The target is D,D-heptose 1,7-bisphosphate phosphatase from Phaeodactylibacter.

Target sequence: MRKKYSALFLDRDGVVNQRLPDAYVADPASFKWMPGNPEAIVKLGHLFQRLLIVTNQQGVGKGRMSQQQLDDVHDFMLQGLAGMGGKVDGIYSCTDLKTQPGNCRKPSPEMGLKAKAAFPDIDFGRSLMVGDSLSDLQFAQNLGMPCAWLKGKNEEATAIKTAVQRGLPVAYEVESLQELYSILLEA

Starting minibinder: MRDVTLEEFLREFAKREGVKFEDLTIYTFFDPNGDLIVVIWFEKDGEYLFRVYHKKDGRFYEE

Backbone model:
């Protein structure tokens, strides 16, 4: 059955799970769902052909956590979403250091291009990137993909607001994933 | 005189602010008038700051 939208790309930190101040989510015990967001993610997934997660995870590159610890966190996340009837088609993590030349970190389109290679039916123009940071919004721009800004209290919020006021193309500005679902359901 | 490239501008910005070029987070887009907008996000002295510039006629101006 063909869905109305192609692919939903989600940032992990600040969208799926709560951000940790000055720390990395290095184990399942540190992984705290954004309140209400797991339920909304399952609903959003019904509107999109693919549900994908794209996440910058520099903590691995810095040696603050192992790849196995990151995998354990992602297994915990996937099990939680699956228990609620959600299905994630792919998780793409960039563990490169921010300072590494040519790194895969958002806003580099690399993780989105890997997703399209795995799922050639992805149409970025009919897809949506959801994130709470400038790197997420520019990641979408670099792929020719519409973006939704999930408003939050992170330190980038004022910079993003200024960029939007100056014409940064953002398709949706939302306070919650449930709000985004309601907007997309009525479209 | 030739136009200032984004990289040349950003390296001079970093030098002027006393921060490393590689520690800048750069975001760019075109405004409705077709001018390049540059948002520079960086940390200085334990504080997160941002600056907004636009490029017009080959030069960068702070917003």
């Amino acid at each position: 059955m063909r869905k109305k939208y192609s692919a939903l790309f989600l940032d992990r930190d600040g969208v799926v799970n709560q951000r940790l101040p000055d720390a990395y989510v290095a184990d399942p015990a540190s992984f705290k769902w954004m309140p209400g967001n797991p339920e909304a993610i399952v609903k959003l997934g019904h509107l999109f052909q693919r549900l994908l997660i794209v996440t910058n995870q520099q903590g691995v590159g810095k040696g603050r956590m192992s790849q196995q610890q990151l995998d354990d966190v992602h297994d915990f996340m996937l099990q939680g979403l699956a228990g609620m009837g959600g299905k994630v088609d792919g998780i793409y993590s960039c563990t490169d250091l921010k300072t590494q030349p040519g790194n895969c970190r958002k806003p580099s389109p690399e993780m989105g291009l890997k997703a399209k290679a795995a799922f050639p039916d992805i149409d970025f123009g009919r897809s949506l990137m959801v994130g709470d940071s400038l790197s997420d919004l520019q990641f979408a721009q670099n792929l020719g993909m519409p973006c939704a800004w999930l408003k939050g209290k992170n330190e980038e919020a004022t910079a993003i607001k200024t960029a939007v006021q100056r014409g940064l193309p953002v398709a949706y500005e939302v306070e919650s994933l449930q709000e985004l679902y309601s907007i997309l359901l009525e479209a | 005189m030739r136009d200032v490239t984004l990289e040349e501008f950003l390296r001079e910005f970093a030098k002027r602010e006393g921060v490393k070029f590689e520690d800048l987070t750069i975001y760019t887009f075109f405004d409705p008038n077709g001018d390049l907008i540059v948002v520079i996000w960086f940390e200085k002295d334990g504080e997160y700051l941002f600056r907004v510039y636009h490029k017009k006629d080959g030069r960068f101006y702070e917003e």

Every structure and binding outcome here is a prediction from a modeled interface, not a measurement.

The first trial changes the binder's proline 32, a loop residue that grazes target Arg166, to isoleucine. Predicted binding goes down, and the starting design remains the current lead. The variant cannot be placed reliably on the target; proline's rigid ring may help shape the loop.

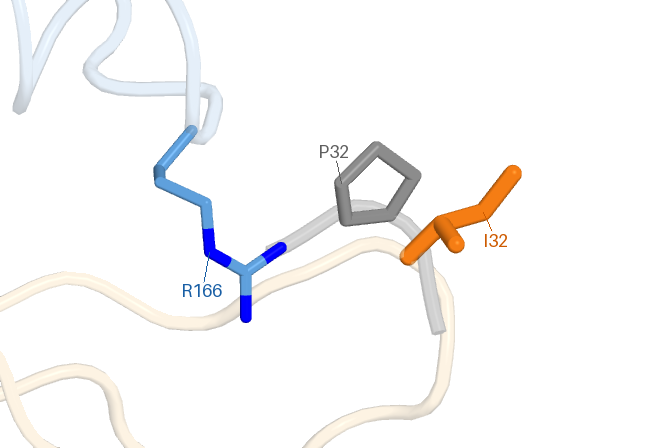
Proline 32 to isoleucine near target Arg166, overlaid on the earlier pose, with the old side chain gray, the new one orange and the target blue. Throughout, dashed lines are the polar contacts of just the one model drawn; the discussion ignores those that don't recur across predictions.

Trial 2 changes threonine 25, which hydrogen bonds from the binder's first strand to target Lys98, to aspartate. As far as predicted binding goes, the replacement is highly beneficial, and this variant becomes the current lead. Asp25 forms a salt bridge with the same lysine, so the gain probably comes from giving that positive side chain a negative partner.

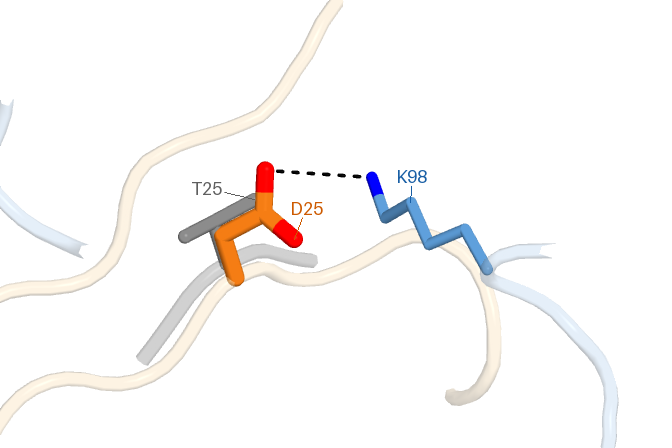
Threonine 25 to aspartate, beside target Lys98.

Trial 3 changes glutamate 63 to tryptophan at the binder's tail, where the glutamate lies against target Arg166 in a salt bridge. Calculations indicate that this strongly disfavors complex formation, and it is dropped. No dependable binding arrangement emerges. Tryptophan can stack against arginine but offers no opposite charge, which may be what matters here.

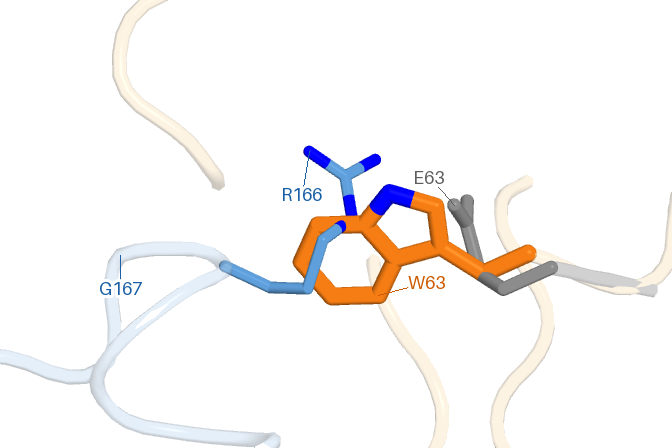
Glutamate 63 to tryptophan, overlaid on the earlier pose, with target Arg166 and Gly167.

Trial 4 changes threonine 28 to leucine in the first strand, where its backbone hydrogen bonds to target Gln138 and Gln141. Carrying this replacement, the binder is predicted to interact far more weakly than the current lead. Leu28 retains only the bond to Gln138. Since these bonds use the backbone, the effect is presumably indirect, perhaps reflecting threonine's greater preference for strands.

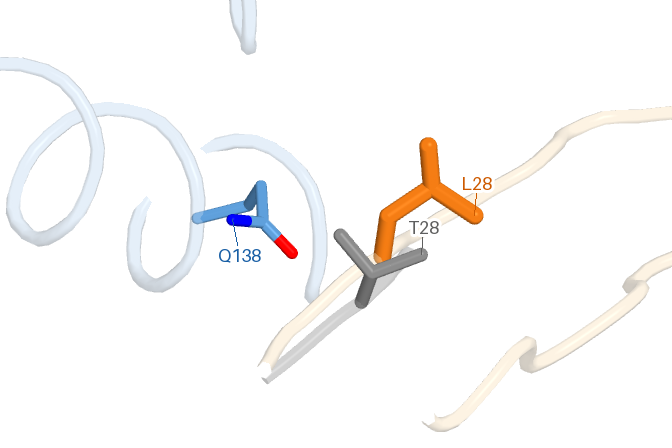
Threonine 28 to leucine, with target Gln138.

Trial 5 combines aspartate 23 to histidine, threonine 28 to asparagine and glutamate 63 to tryptophan. The backbone of loop residue Asp23 bonds to target Lys98, while Thr28 and Glu63 make the contacts just described. In summary, the prediction is a major setback, and the current lead stands. The variant's placement is uncertain. Trp63, damaging alone, could account for this, leaving the other replacements unjudged.

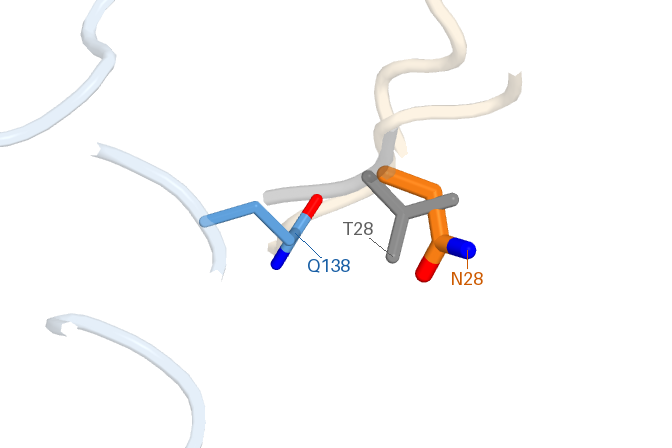
Threonine 28 to asparagine, overlaid on the earlier pose, with target Gln138.

Trial 6 changes proline 32 to leucine, tryptophan 41 to tyrosine and phenylalanine 50 to asparagine. Pro32 skims target Arg166 and Gly167; Trp41, in the second strand, rests on target Glu155, Glu156 and Ala159; Phe50, in the third, covers target Thr158, Ala159 and Thr162. The set appears highly detrimental to modeled binding and is discarded. No trustworthy complex results. Removing an aromatic ring from the target helix is a plausible cause, but is not tested separately.

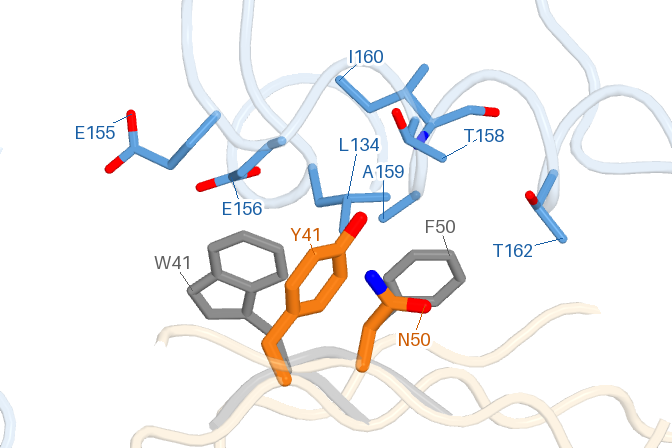
Tryptophan 41 to tyrosine and phenylalanine 50 to asparagine, overlaid on the earlier pose, with target residues including Glu155, Glu156, Ala159 and Thr162.

Trial 7 changes only tryptophan 41, with its contacts to target Glu155, Glu156 and Ala159, to leucine. Predicted binding rises sharply, and Leu41 joins Asp25 in the current lead. The leucine settles against target Leu134 and Glu156, and binder Tyr48 now reaches Glu156 too. A smaller nonpolar side chain probably fits better beside Leu134 and lets neighboring residues approach.

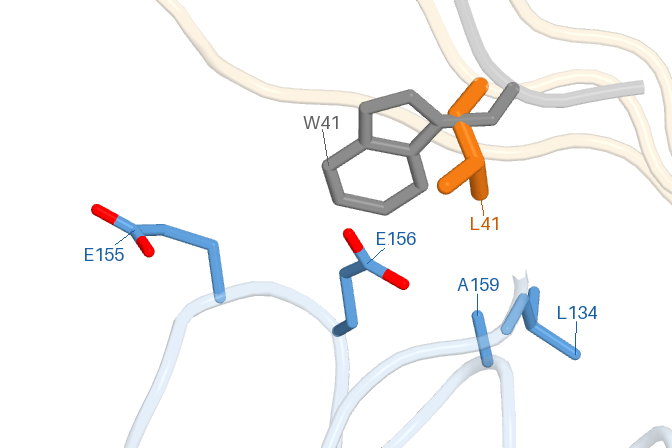
Tryptophan 41 to leucine, among target Leu134, Glu155, Glu156 and Ala159.

Trial 8 changes isoleucine 26, a first-strand residue in marginal contact with target Gln138, to valine. For computed binding, the replacement is neutral, and it is not adopted. Valine is equally peripheral, which likely explains why losing a carbon matters so little.

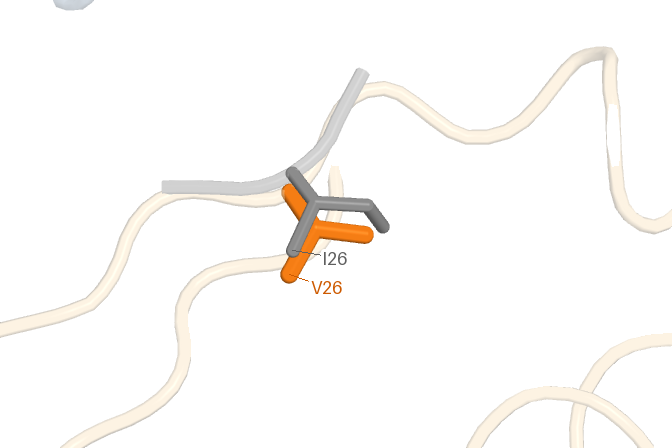
Isoleucine 26 to valine, with no target residue near enough to draw.

Trial 9 changes aspartate 25 to glutamate, isoleucine 26 to asparagine and tyrosine 27 to serine. Asp25 pairs with target Lys98, Ile26 grazes target Gln138, and Tyr27 nestles against target Pro107, Leu134, Ser135 and Gln138. Calculations indicate that the combination disfavors complex formation, so it is set aside. Glu25 loses the salt bridge and sits near the like charge of target Glu156. Asn26 stays peripheral, while Ser27 touches Leu134 and hydrogen bonds to Gln138. Elsewhere, binder Val39 gains contact with target Ala163, but Leu41 leaves Leu134 and Tyr48 leaves Glu156. Repulsion and reduced packing may both contribute.

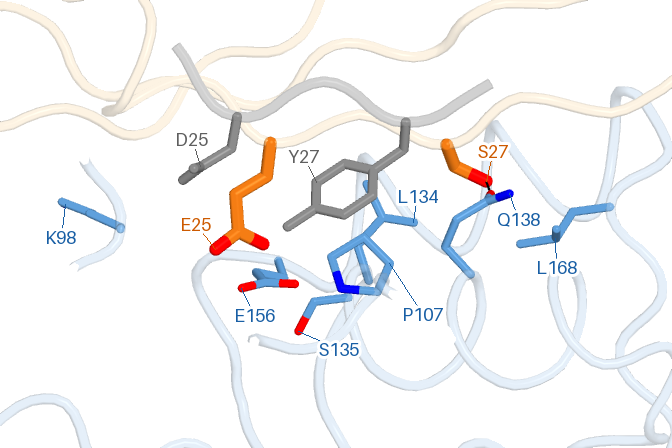
Tyrosine 27 to serine and aspartate 25 to glutamate, with target residues including Lys98, Leu134, Gln138 and Glu156.

Trial 10 changes aspartate 25, the partner of target Lys98, to valine. With this replacement, the binder's modeled interaction is much weaker than that of the current lead. Val25 makes no persistent target contact. Valine suits strands well, so the loss points to the missing charge pair.

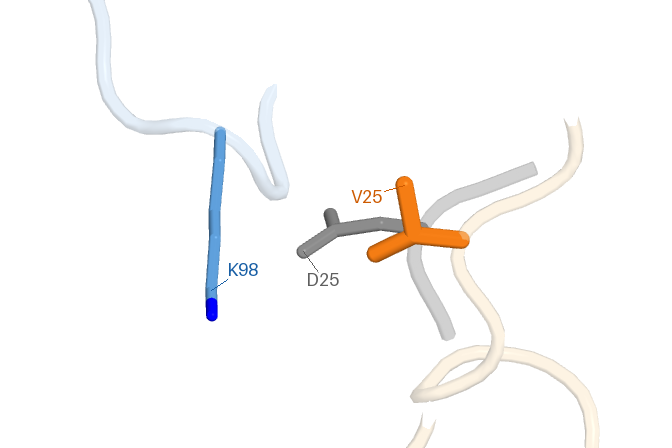
Aspartate 25 to valine, near target Lys98.

Trial 11 changes tyrosine 27 to phenylalanine, removing the hydroxyl from the ring that meets target Pro107, Leu134, Ser135 and Gln138. The prediction amounts to a neutral change, and tyrosine stays. Phe27 preserves all those contacts, suggesting that the ring does the work.

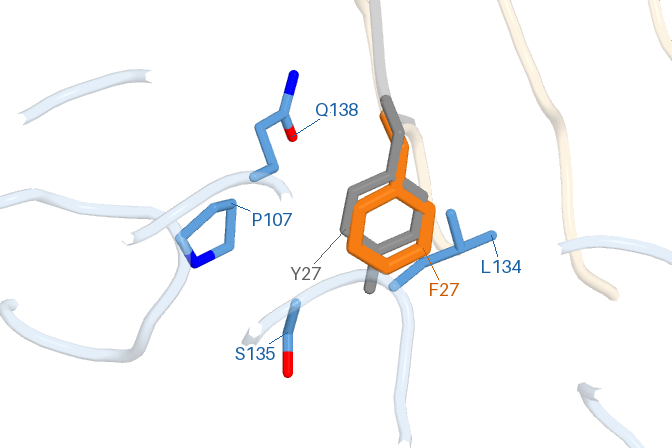
Tyrosine 27 to phenylalanine, with target Pro107, Leu134, Ser135 and Gln138.

Trial 12 combines phenylalanine 9 to leucine, isoleucine 26 to valine and tyrosine 48 to histidine. Phe9, in the binder's helix, has no consistent target contact; Ile26 brushes target Gln138; Tyr48, in the third strand, lies against target Glu155 and Glu156. The combination appears beneficial to predicted binding, and all three enter the current lead. Leu9 and Val26 add no contacts, and His48 keeps only Glu155, so the contacts do not explain the gain. Val26 alone was neutral, which hints at position 9 or 48 without isolating either.

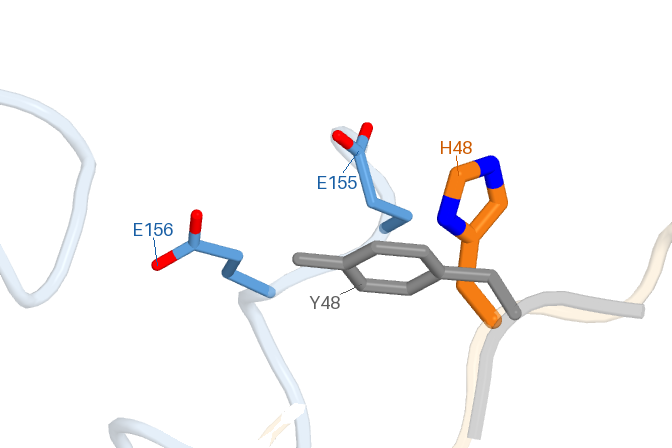
Tyrosine 48 to histidine, beside target Glu155 and Glu156.

Trial 13 changes phenylalanine 29, which presses from the first strand onto target Ala163, Arg166, Gly167 and Leu168, to methionine. Computed binding falls steeply, and phenylalanine is retained. Met29 reaches only Ala163 and Leu168, and binder Asp31 loses its salt bridge to Arg166. The flat ring may both cover this patch and position the arginine better than a flexible chain can.

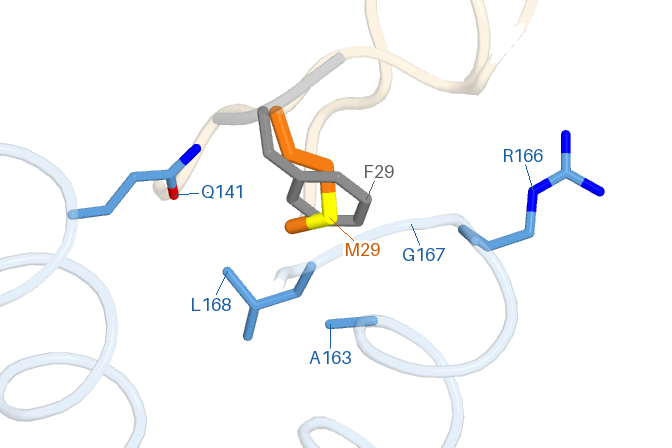
Phenylalanine 29 to methionine, with target Gln141, Ala163, Arg166, Gly167 and Leu168.

Trial 14 changes aspartate 25 to tryptophan, leucine 41 to tyrosine and phenylalanine 50 to lysine. On the target, the aspartate engages Lys98, the leucine Leu134 and Glu156, and the phenylalanine Thr158, Ala159 and Thr162. As far as predicted binding goes, the set is severely detrimental, and it is rejected. The binder adopts a different pose: Trp25 meets target Leu113, Phe124 and Leu143, Tyr41 hydrogen bonds to target Ser108 and Glu110, and Lys50 forms a salt bridge with Glu110. These contacts apparently cannot compensate for those given up.

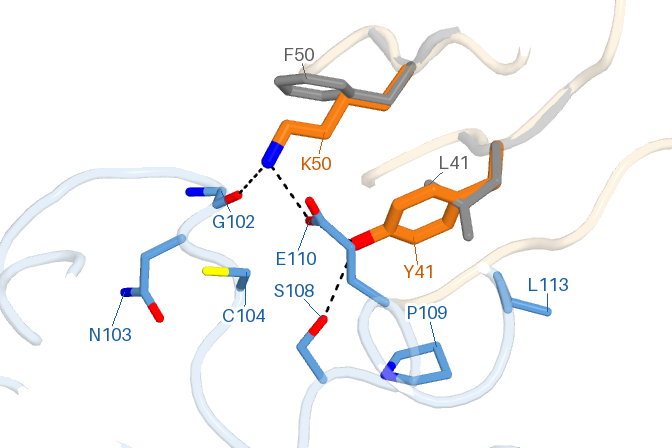
Leucine 41 to tyrosine and phenylalanine 50 to lysine, with the old binder overlaid on the new pose near target Gly102, Ser108, Pro109, Glu110 and Leu113.

Trial 15 changes leucine 24, a loop residue in glancing contact with target Lys98, to histidine. Calculations indicate that this disfavors the complex, so leucine stays. His24 touches the lysine just as lightly, but the backbone bond from binder Asp23 to Lys98 disappears. Leucine may help hold the loop in position.

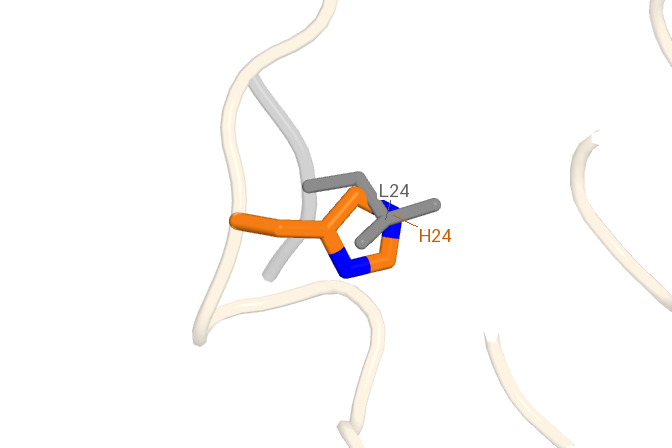
Leucine 24 to histidine, with no target residue close enough to show.

Trial 16 changes aspartate 23, whose backbone bonds to target Lys98, to glutamine. Carrying it, the binder has a predicted interaction that roughly matches that of the current lead, which is kept. Gln23 preserves the bond, presumably because a backbone contact needs no charged side chain.

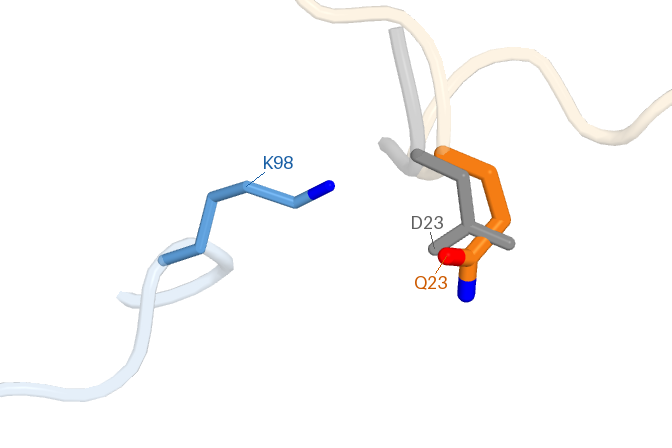
Aspartate 23 to glutamine, beside target Lys98.

Trial 17 changes lysine 55, a third-strand residue without a stable target contact, to arginine. In summary, the computed change is neutral, and it is not carried forward. Binder Asp25 gains some packing against target Lys98, but Arg55 itself finds no lasting partner, consistent with a conservative replacement outside the interface.

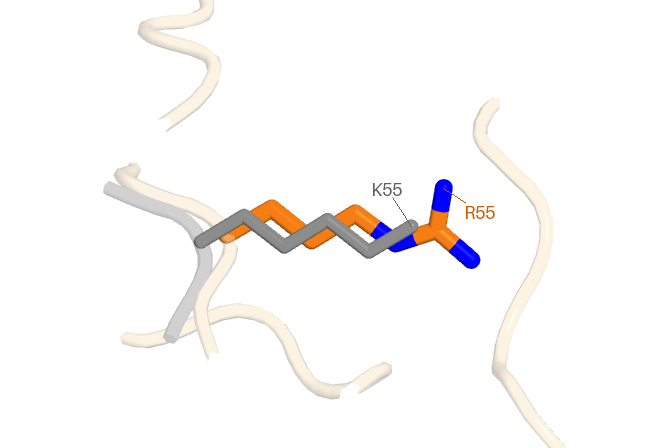
Lysine 55 to arginine, with no target residue within drawing range.

The best design overall is that of trial 12, predicted to bind far better than the start through a confidently modeled interface. It carries Leu9, Asp25, Val26, Leu41 and His48.

Final sequence: MRDVTLEELLREFAKREGVKFEDLDVYTFFDPNGDLIVVILFEKDGEHLFRVYHKKDGRFYEE

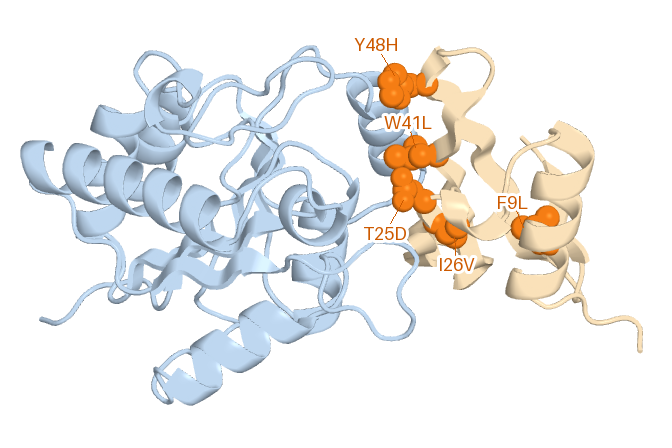
The final complex, with the target pale blue, the binder pale orange and side chains that differ from the start as orange spheres.

The predictions favor a binder that meets this target's positive residues with acidic side chains: Asp25 for target Lys98, and Asp31 and Glu63 for target Arg166. They also favor fitted nonpolar packing, with tyrosine or phenylalanine at binder position 27 against target Pro107 and Leu134, phenylalanine at 29 against target Ala163 and Leu168, and leucine in preference to tryptophan at 41. Binder Phe50 covers the target helix around Ala159, and binder His48 meets target Glu155, although both positions are varied only in combinations.

Around these contacts, the predictions favor keeping binder Leu24, Thr28 and Pro32, probably to support the backbone's shape, while positions 23, 26 and 55 tolerate the single replacements tried. The changes they disfavor most are those that remove the charge at 25 or 63, put leucine at 28, give up the ring at 29, or replace Phe50 together with other interface residues.